# Fitting a helical minibinder to a cupin domain

A tryptophan in a loop marked one edge of the binding site on the target, a Cupin type-2 domain-containing protein. Beside it ran strands bearing a tyrosine and a spread of aliphatic side chains, and against these lay the second and third helices of an 82-residue minibinder.

Target sequence: MKTYMETSFGSLEPLLEHEGKLVAELATFHKEGRSHTHDDWEICYVIKGEGIIISGENKHGVKEGSVVLIPPKTGHWMIQSGDKELKILLVYSKNR

Starting binder sequence: LKELIKLLAKMSPDEKKIVKAILKAYLQASPEERKELIEQMKEVFDSNPGMESFGEQMVEKAGEYSFEEFARLIEELLKALQ

Backbone model:
Amino acid sequence: MKTYMETSFGSLEPLLEHEGKLVAELATFHKEGRSHTHDDWEICYVIKGEGIIISGENKHGVKEGSVVLIPPKTGHWMIQSGDKELKILLVYSKNR
Amino acid sequence: LKELIKLLAKMSPDEKKIVKAILKAYLQASPEERKELIEQMKEVFDSNPGMESFGEQMVEKAGEYSFEEFARLIEELLKALQ
């Protein structure tokens, strides 16, 4: 099982794994994250804070309660706004 | 509805957050995205014993209900999760 990890933008905390694959994790952003891609769909659910989620060419302004869907193999990253940390629940689903 | 709410009540706080995120994602999704979300919701729910029975019922209802009926069901479940 993956464990809590500090990152350049804040932290990642695994919440749920199935058969060695990460299903859900909690991401905390104190500053702008770096662009990533992956093969899974990602559901982003904003728990706390506000900011912007970039997905491909789309730019989503988000706040507590916002949901953004990120398709597989799509470059994405998050931008924290204001003084509060941006906390996002990430749920990963396979593309099948 | 009452059976689904009972299943939600048995879930852990983390499981409830995951379910809430998925249900909200479904309501916001385009028609194209919804078709893929149902398949992926099934995978997530089936992979977690605490959510398996809930997932089976949701897939069954998605096949029986019109979109408006299913969306209304989801809205009621989200109220229960608040």

Each round mutated the incumbent, the best design up to that point, and compared the variant with it. All structures were computed, and the effect of each mutation was inferred from the predicted interface rather than measured.

## Helix 2 and the start of helix 3

Round 1 combined p.Ala21Lys and p.Glu43His, giving a variant predicted to be a far poorer binder than the incumbent. Binder Ala21, in helix 2, had rested against target Tyr45, and binder Glu43, in helix 3, against target Lys94. The variant could not be placed reliably, so its contacts were unknown. A long, charged lysine may not have fitted where a methyl group had sat, but the two mutations were not separated.

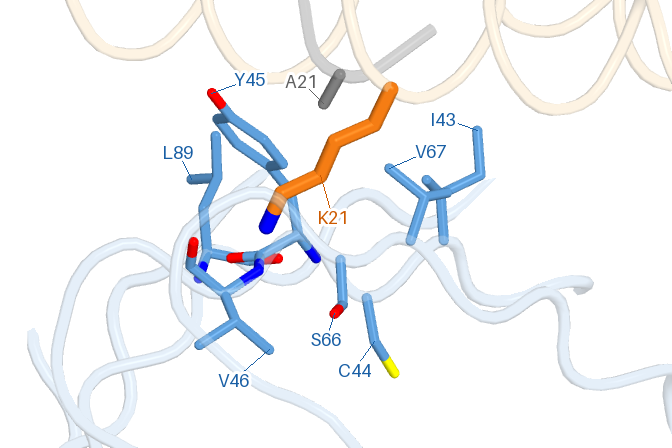
The p.Ala21Lys variant overlaid on the earlier pose near target Ile43, Tyr45 and Val67, with the old side chain gray, the new one orange and target residues blue. Throughout, dashed lines are the polar contacts of just the one model drawn; only those that persist from model to model count as bonds in the text.

For p.Ala21Pro, in round 2, the predicted binding outlook was negative. Alanine's contact with target Tyr45 gave way to an uncertain docking. Proline lacks the amide hydrogen needed for a helical hydrogen bond, so it may have distorted helix 2 where it met the strands.

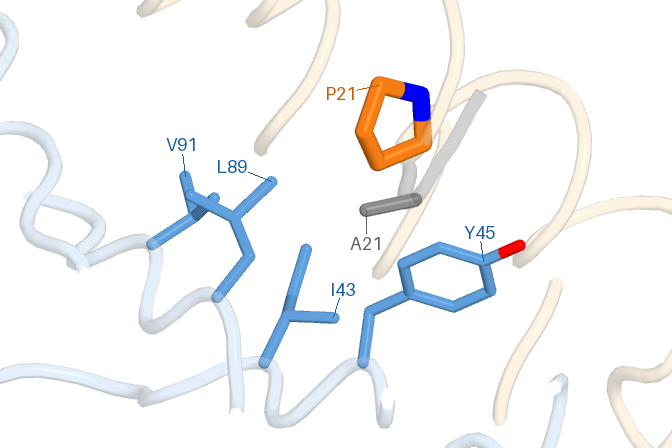
Binder p.Ala21Pro beside target Ile43, Tyr45, Leu89 and Val91.

Round 3 assessed p.Glu33Met, and the variant was expected to bind less strongly than the incumbent. Binder Glu33, in helix 3, had only grazed target Leu69. Methionine leaned on target Trp41, and binder Gln28 gained packing against target Val67. These added contacts did not explain the decline, a reminder that more packing need not mean a better design.

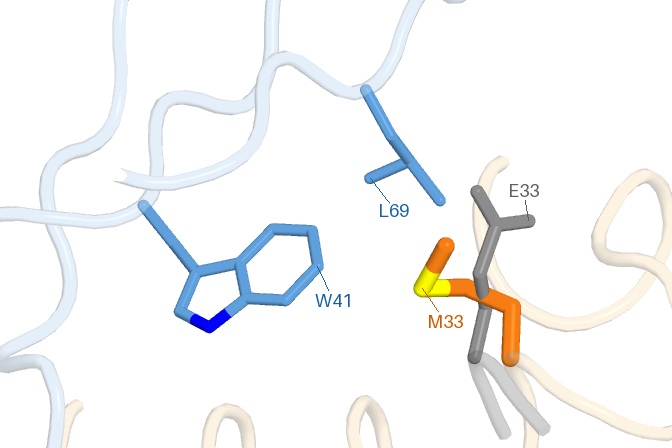
Binder p.Glu33Met beside target Trp41 and Leu69.

Round 4 introduced p.Asp14His, p.Ile18Leu and p.Glu33Asp, yielding a much poorer predicted binder. Binder Asp14 and Glu33 had brushed target Leu15 and Leu69, respectively, while Ile18 in helix 2 had nestled among target Leu16, Ala24 and Val91. No dependable arrangement emerged for the variant. Leucine branches differently from isoleucine and might have suited that hydrophobic patch less well, although any of the three mutations could have been responsible.

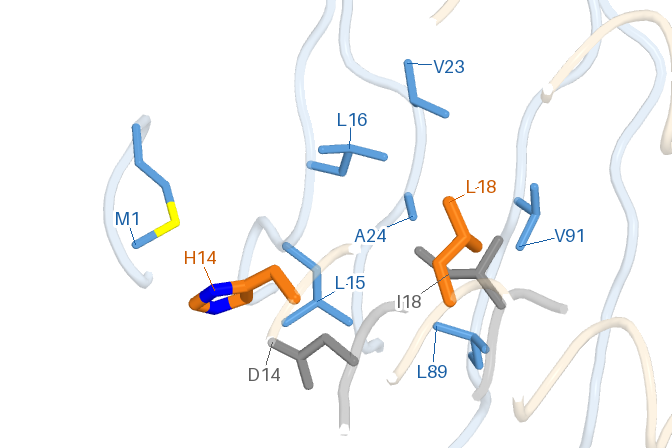
Binder p.Ile18Leu and p.Asp14His near target Leu15, Leu16, Ala24 and Val91.

With p.Ala21Ser, in round 5, the computed outlook for binding was unfavorable. Serine still met target Tyr45, and binder Gln28 gained packing on target Val67. However, binder Lys24 lost target Val67, binder Ala25 lost target Leu69, and binder Gln40 lost its hydrogen bond to the backbone of target Lys94. Together with the lysine and proline variants, this suggested that position 21 suited a small, nonpolar residue comfortable in a helix.

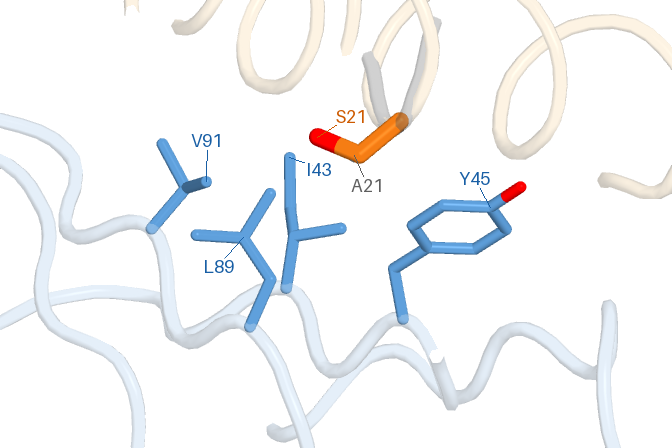
Binder p.Ala21Ser beside target Ile43, Tyr45, Leu89 and Val91.

The p.Lys24Asp variant of round 6 was modelled as binding less strongly than the incumbent. From helix 2, lysine had reached target Tyr45 and Val67, whereas aspartate reached only Tyr45. Binder Ala25 also lost target Ile43 and Leu69, although binder Lys20 gained a hydrogen bond to target Tyr45 and binder Gln28 gained packing on target Val67. Lysine's methylene chain probably offered a nonpolar surface that the short aspartate could not. The starting design remained the incumbent.

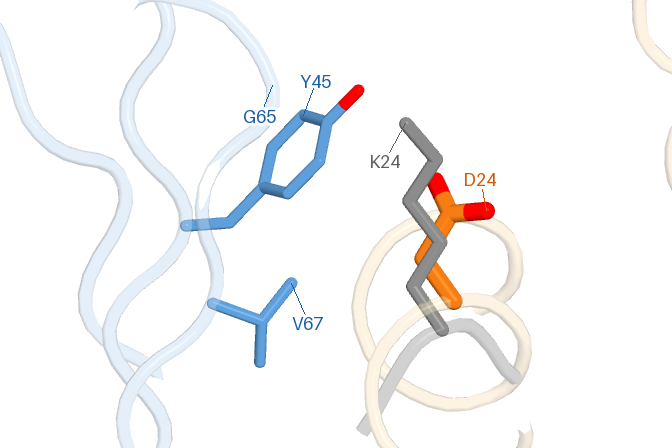
Binder p.Lys24Asp beside target Tyr45, Gly65 and Val67.

## The flanks of the site

Round 7 placed p.Ser47Ala in helix 3, producing a better predicted binder that became the incumbent. Serine had lain against target His18 and made a backbone hydrogen bond to it. Alanine lacked that bond but touched both target His18 and Leu16, while binder Gln40 lost its bond to the backbone of target Lys94. Better packing near the leucine, or alanine's preference for helices, may have outweighed those losses.

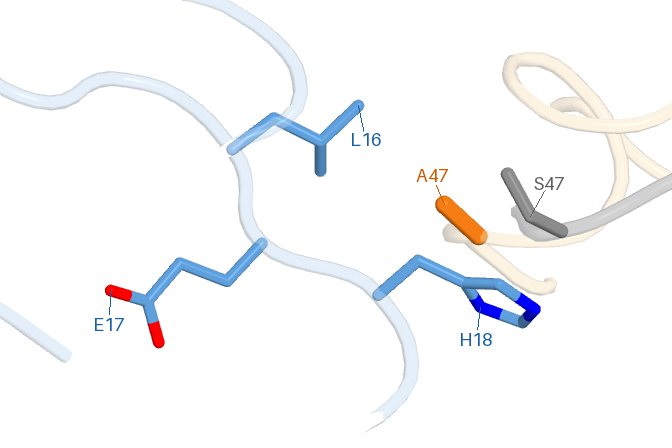
Binder p.Ser47Ala beside target Leu16, Glu17 and His18.

For p.Leu37Met with p.Glu43Gln, both in helix 3, the predicted outlook in round 8 was negative. In the incumbent, binder Leu37 covered target Ile43 and Leu69, but methionine retained only Leu69. Glutamine stayed against target Lys94 without the hydrogen bond that glutamate had made to its backbone. Binder Ala25 and Glu36 also parted from target Leu69 and Trp41, respectively. Either the loss of leucine's branched shape or the loss of charge could have mattered.

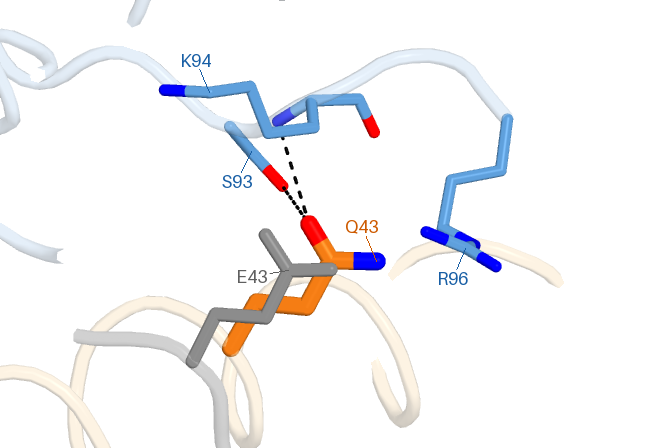
Binder p.Glu43Gln beside target Ser93, Lys94 and Arg96.

Round 9 assessed p.Lys24Arg, which was expected to weaken binding. Arginine preserved lysine's contacts with target Tyr45 and Val67 and added a hydrogen bond to the backbone of target Gly65. The contacts did not account for the result, but length and positive charge alone were evidently not enough to replace lysine.

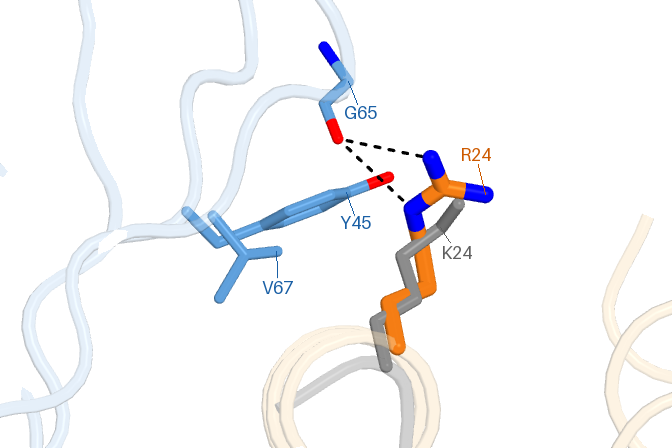
Binder p.Lys24Arg beside target Tyr45, Gly65 and Val67.

## The central strands and the tryptophan loop

In round 10, p.Gln40Met gave a better predicted binder than the incumbent and was carried forward. Glutamine, in helix 3, had contacted target Ile43 and Ser93 and hydrogen-bonded to the backbone of target Val91 and Tyr92. Methionine packed against all of these residues. Binder Glu36 gained a hydrogen bond to target Trp41, while binder Ala25 lost target Leu69. A flexible, nonpolar side chain plausibly fitted this surface without the cost of stripping water from an amide.

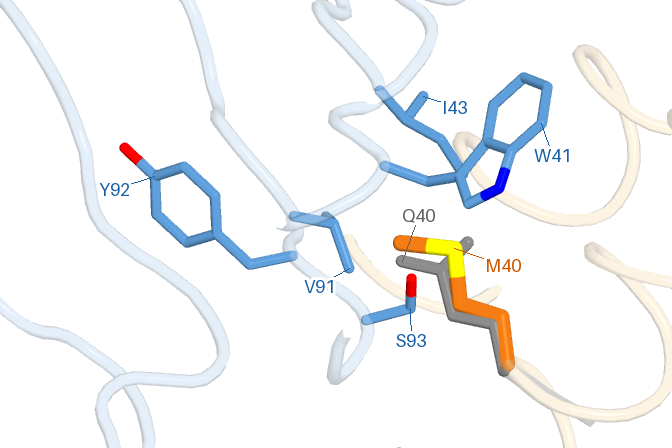
Binder p.Gln40Met among target Trp41, Ile43, Val91, Tyr92 and Ser93.

For p.Glu33Thr, in round 11, the computed binding outlook was strongly negative. Binder Glu33 by then lay against both target Trp41 and Leu69, and threonine kept only Trp41. Binder Met40 gained contact with that tryptophan, but binder Glu36 lost its hydrogen bond to it, and binder Asp14 lost target Leu15. Since the longer methionine had also fared worse, glutamate's combination of reach and charge may have been important.

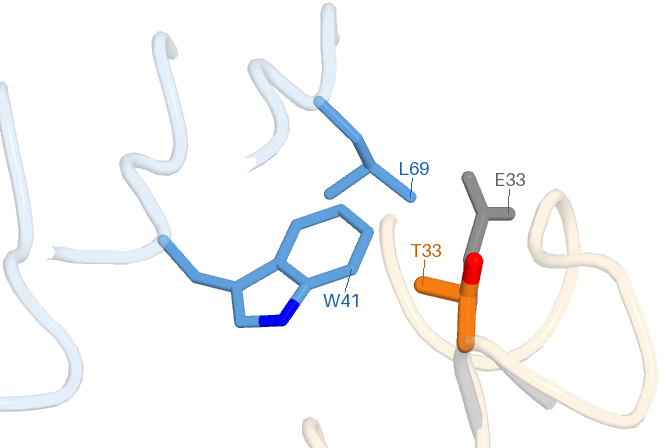
Binder p.Glu33Thr beside target Trp41 and Leu69.

Round 12 assessed p.Lys17Ser, p.Ala21Ile and p.Gln28Ile in helix 2, and the variant was predicted to bind far less strongly. Binder Lys17 had skimmed target Tyr45, Ile47 and Leu89, and binder Ala21 had met Tyr45. Binder Gln28 had packed against target Val67 and hydrogen-bonded to its backbone. The variant's placement was too uncertain to interpret. Crowding at position 21 would fit the earlier rounds, but removing the amide at position 28 was another possible cause.

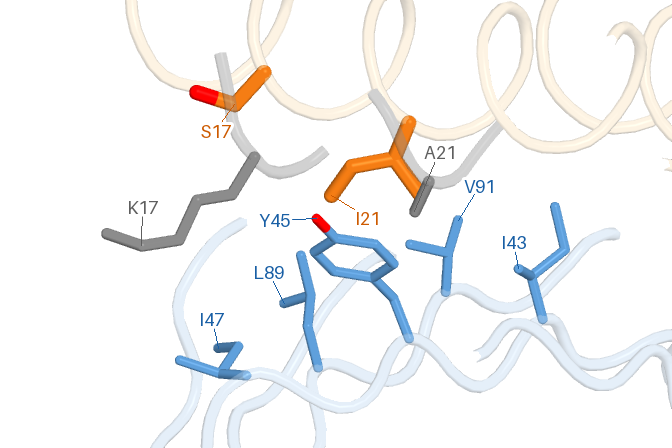
Binder p.Ala21Ile and p.Lys17Ser near target Ile43, Tyr45, Ile47 and Leu89.

## Helix 3 and its adjoining loop

Round 13 paired p.Glu43Asp with p.Asn48Ser, giving a better predicted binder and a new incumbent. Aspartate remained against target Lys94 but gave up the hydrogen bond to its backbone. In the binder's loop, serine only grazed target Leu16, where asparagine had packed. Both side chains became shorter, and their reduced contacts neither explained the gain nor showed which mutation supplied it.

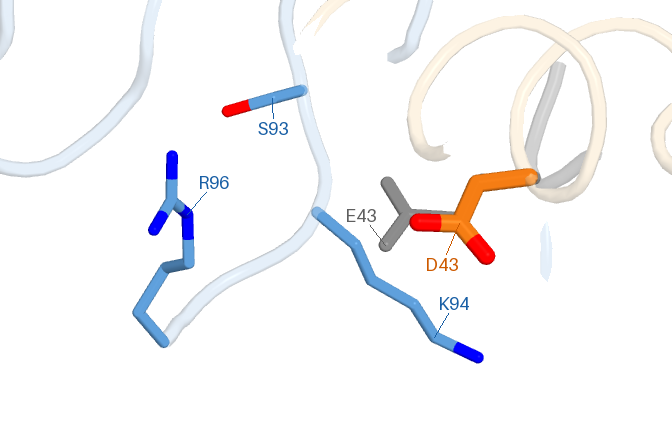
Binder p.Glu43Asp beside target Ser93, Lys94 and Arg96.

With p.Glu36Leu and p.Ala47Gly, in round 14, the modelled outlook was negative. Binder Glu36 had formed a salt bridge with target Arg96 and both packed against and hydrogen-bonded to target Trp41. Leucine kept only the packing. Glycine scarcely reached target Leu16, Glu17 and His18, giving up alanine's closer fit. Binder Gln28, Glu33 and Leu37 also lost packing, despite new contacts from binder Met40 to target Trp41 and binder Asp43 to target Ser93. Lost charge pairing and a more flexible helix were both plausible causes.

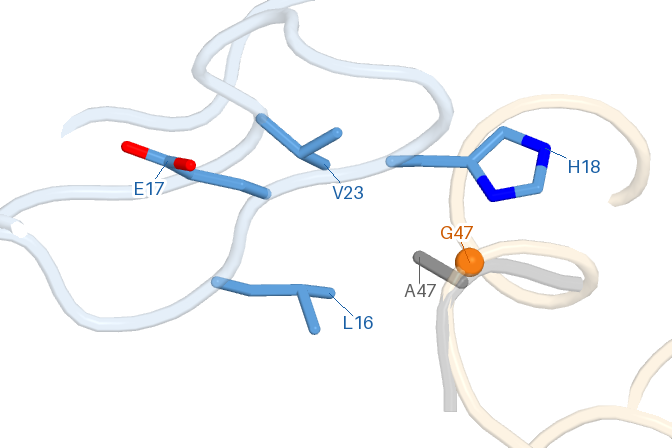
Binder p.Ala47Gly beside target Leu16, Glu17, His18 and Val23.

Round 15 assessed p.Lys2Ser, p.Asp46Gly and p.Ala47Ser, and the variant, expected to bind more strongly, replaced the incumbent. Binder position 2, in helix 1, had no consistent target contact before or after, and position 46 remained at the fringe of target His18. The restored Ser47 kept target Leu16 and His18 and added Val23, while binder Ser48 settled against target Leu16. Because alanine had beaten serine in round 7, either the altered surroundings changed that preference or the accompanying mutations supplied the gain.

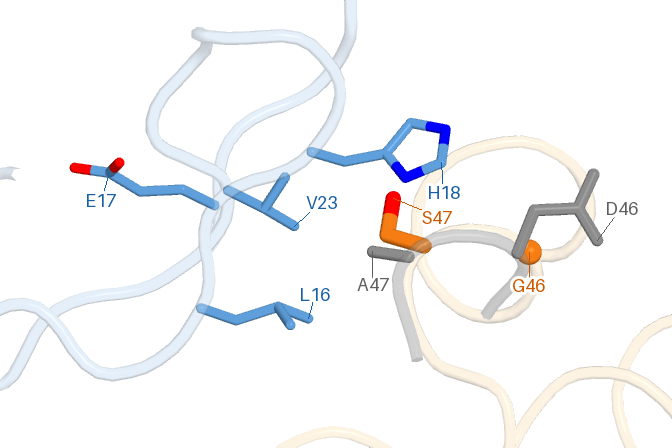
Binder p.Ala47Ser and p.Asp46Gly near target Leu16, Glu17, His18 and Val23.

Round 16 combined p.Glu36Leu, p.Gly46Phe and p.Ser48Ile, yielding a far poorer predicted binder. Leucine stayed on target Trp41 but forfeited the salt bridge to target Arg96. Phenylalanine, like glycine, hardly met target His18, and isoleucine retained target Leu16. Binder Ile18 gained target Leu89, but binder Leu37, Val44 and Ser47 lost target Leu69, Val91 and Val23, respectively. The missing charge or the added bulk may have unseated helix 3, but none of these mutations was tested alone.

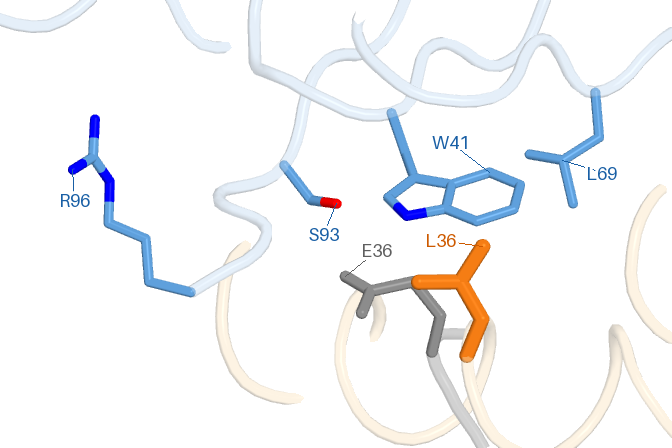
Binder p.Glu36Leu beside target Trp41, Leu69, Ser93 and Arg96.

## The whole interface

The best design overall came from round 15. It carried p.Lys2Ser, p.Gln40Met, p.Glu43Asp, p.Asp46Gly and p.Asn48Ser, with position 47 returned to serine. It was predicted to be a far better binder than the starting design, and its interface was modelled with confidence.

Final binder sequence: LSELIKLLAKMSPDEKKIVKAILKAYLQASPEERKELIEMMKDVFGSSPGMESFGEQMVEKAGEYSFEEFARLIEELLKALQ

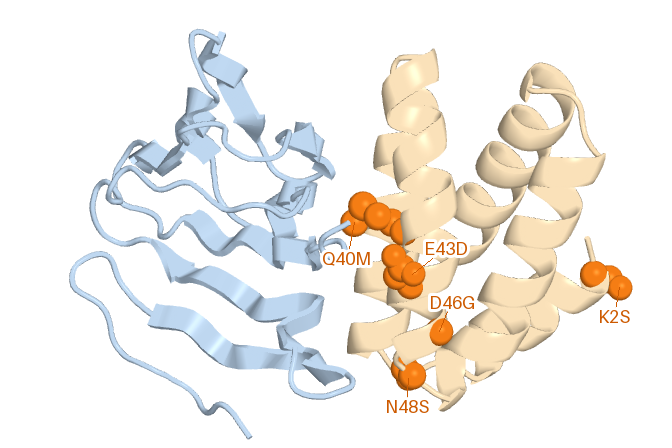
The final complex, with the target pale blue, the binder pale orange and side chains that differ from the start shown as orange spheres.

The predictions favored a nonpolar center laid across the target's strands. On binder helix 2, this meant Ile18 against target Leu16, Ala24 and Val91, a small Ala21 against target Tyr45, and Ile22 and Ala25 against target Ile43. On helix 3, it meant Leu37 over target Ile43 and Leu69, Val44 over target Val23 and Val91, and a flexible Met40 between target Ile43 and the stretch from Val91 to Ser93. Single mutations supported Ala21 and Met40 most directly.

Around that center, the predictions favored polar side chains with reach. Binder Lys24 lay along target Tyr45 and Val67, and binder Gln28 bonded to the backbone of that valine. Acidic residues suited the target's loops, with binder Glu33 and Glu36 against Trp41 and binder Glu36 and Asp43 paired with Arg96. Near target Leu16 and His18, the favored designs had alanine or serine at binder position 47 and serine at 48.

The predictions disfavored replacing binder Ala21, Lys24 or Glu33, even when a substitute added contacts. With less certainty, because the mutations came in groups, they also argued against removing the acid at position 36 or placing bulky hydrophobic residues at positions 46 and 48.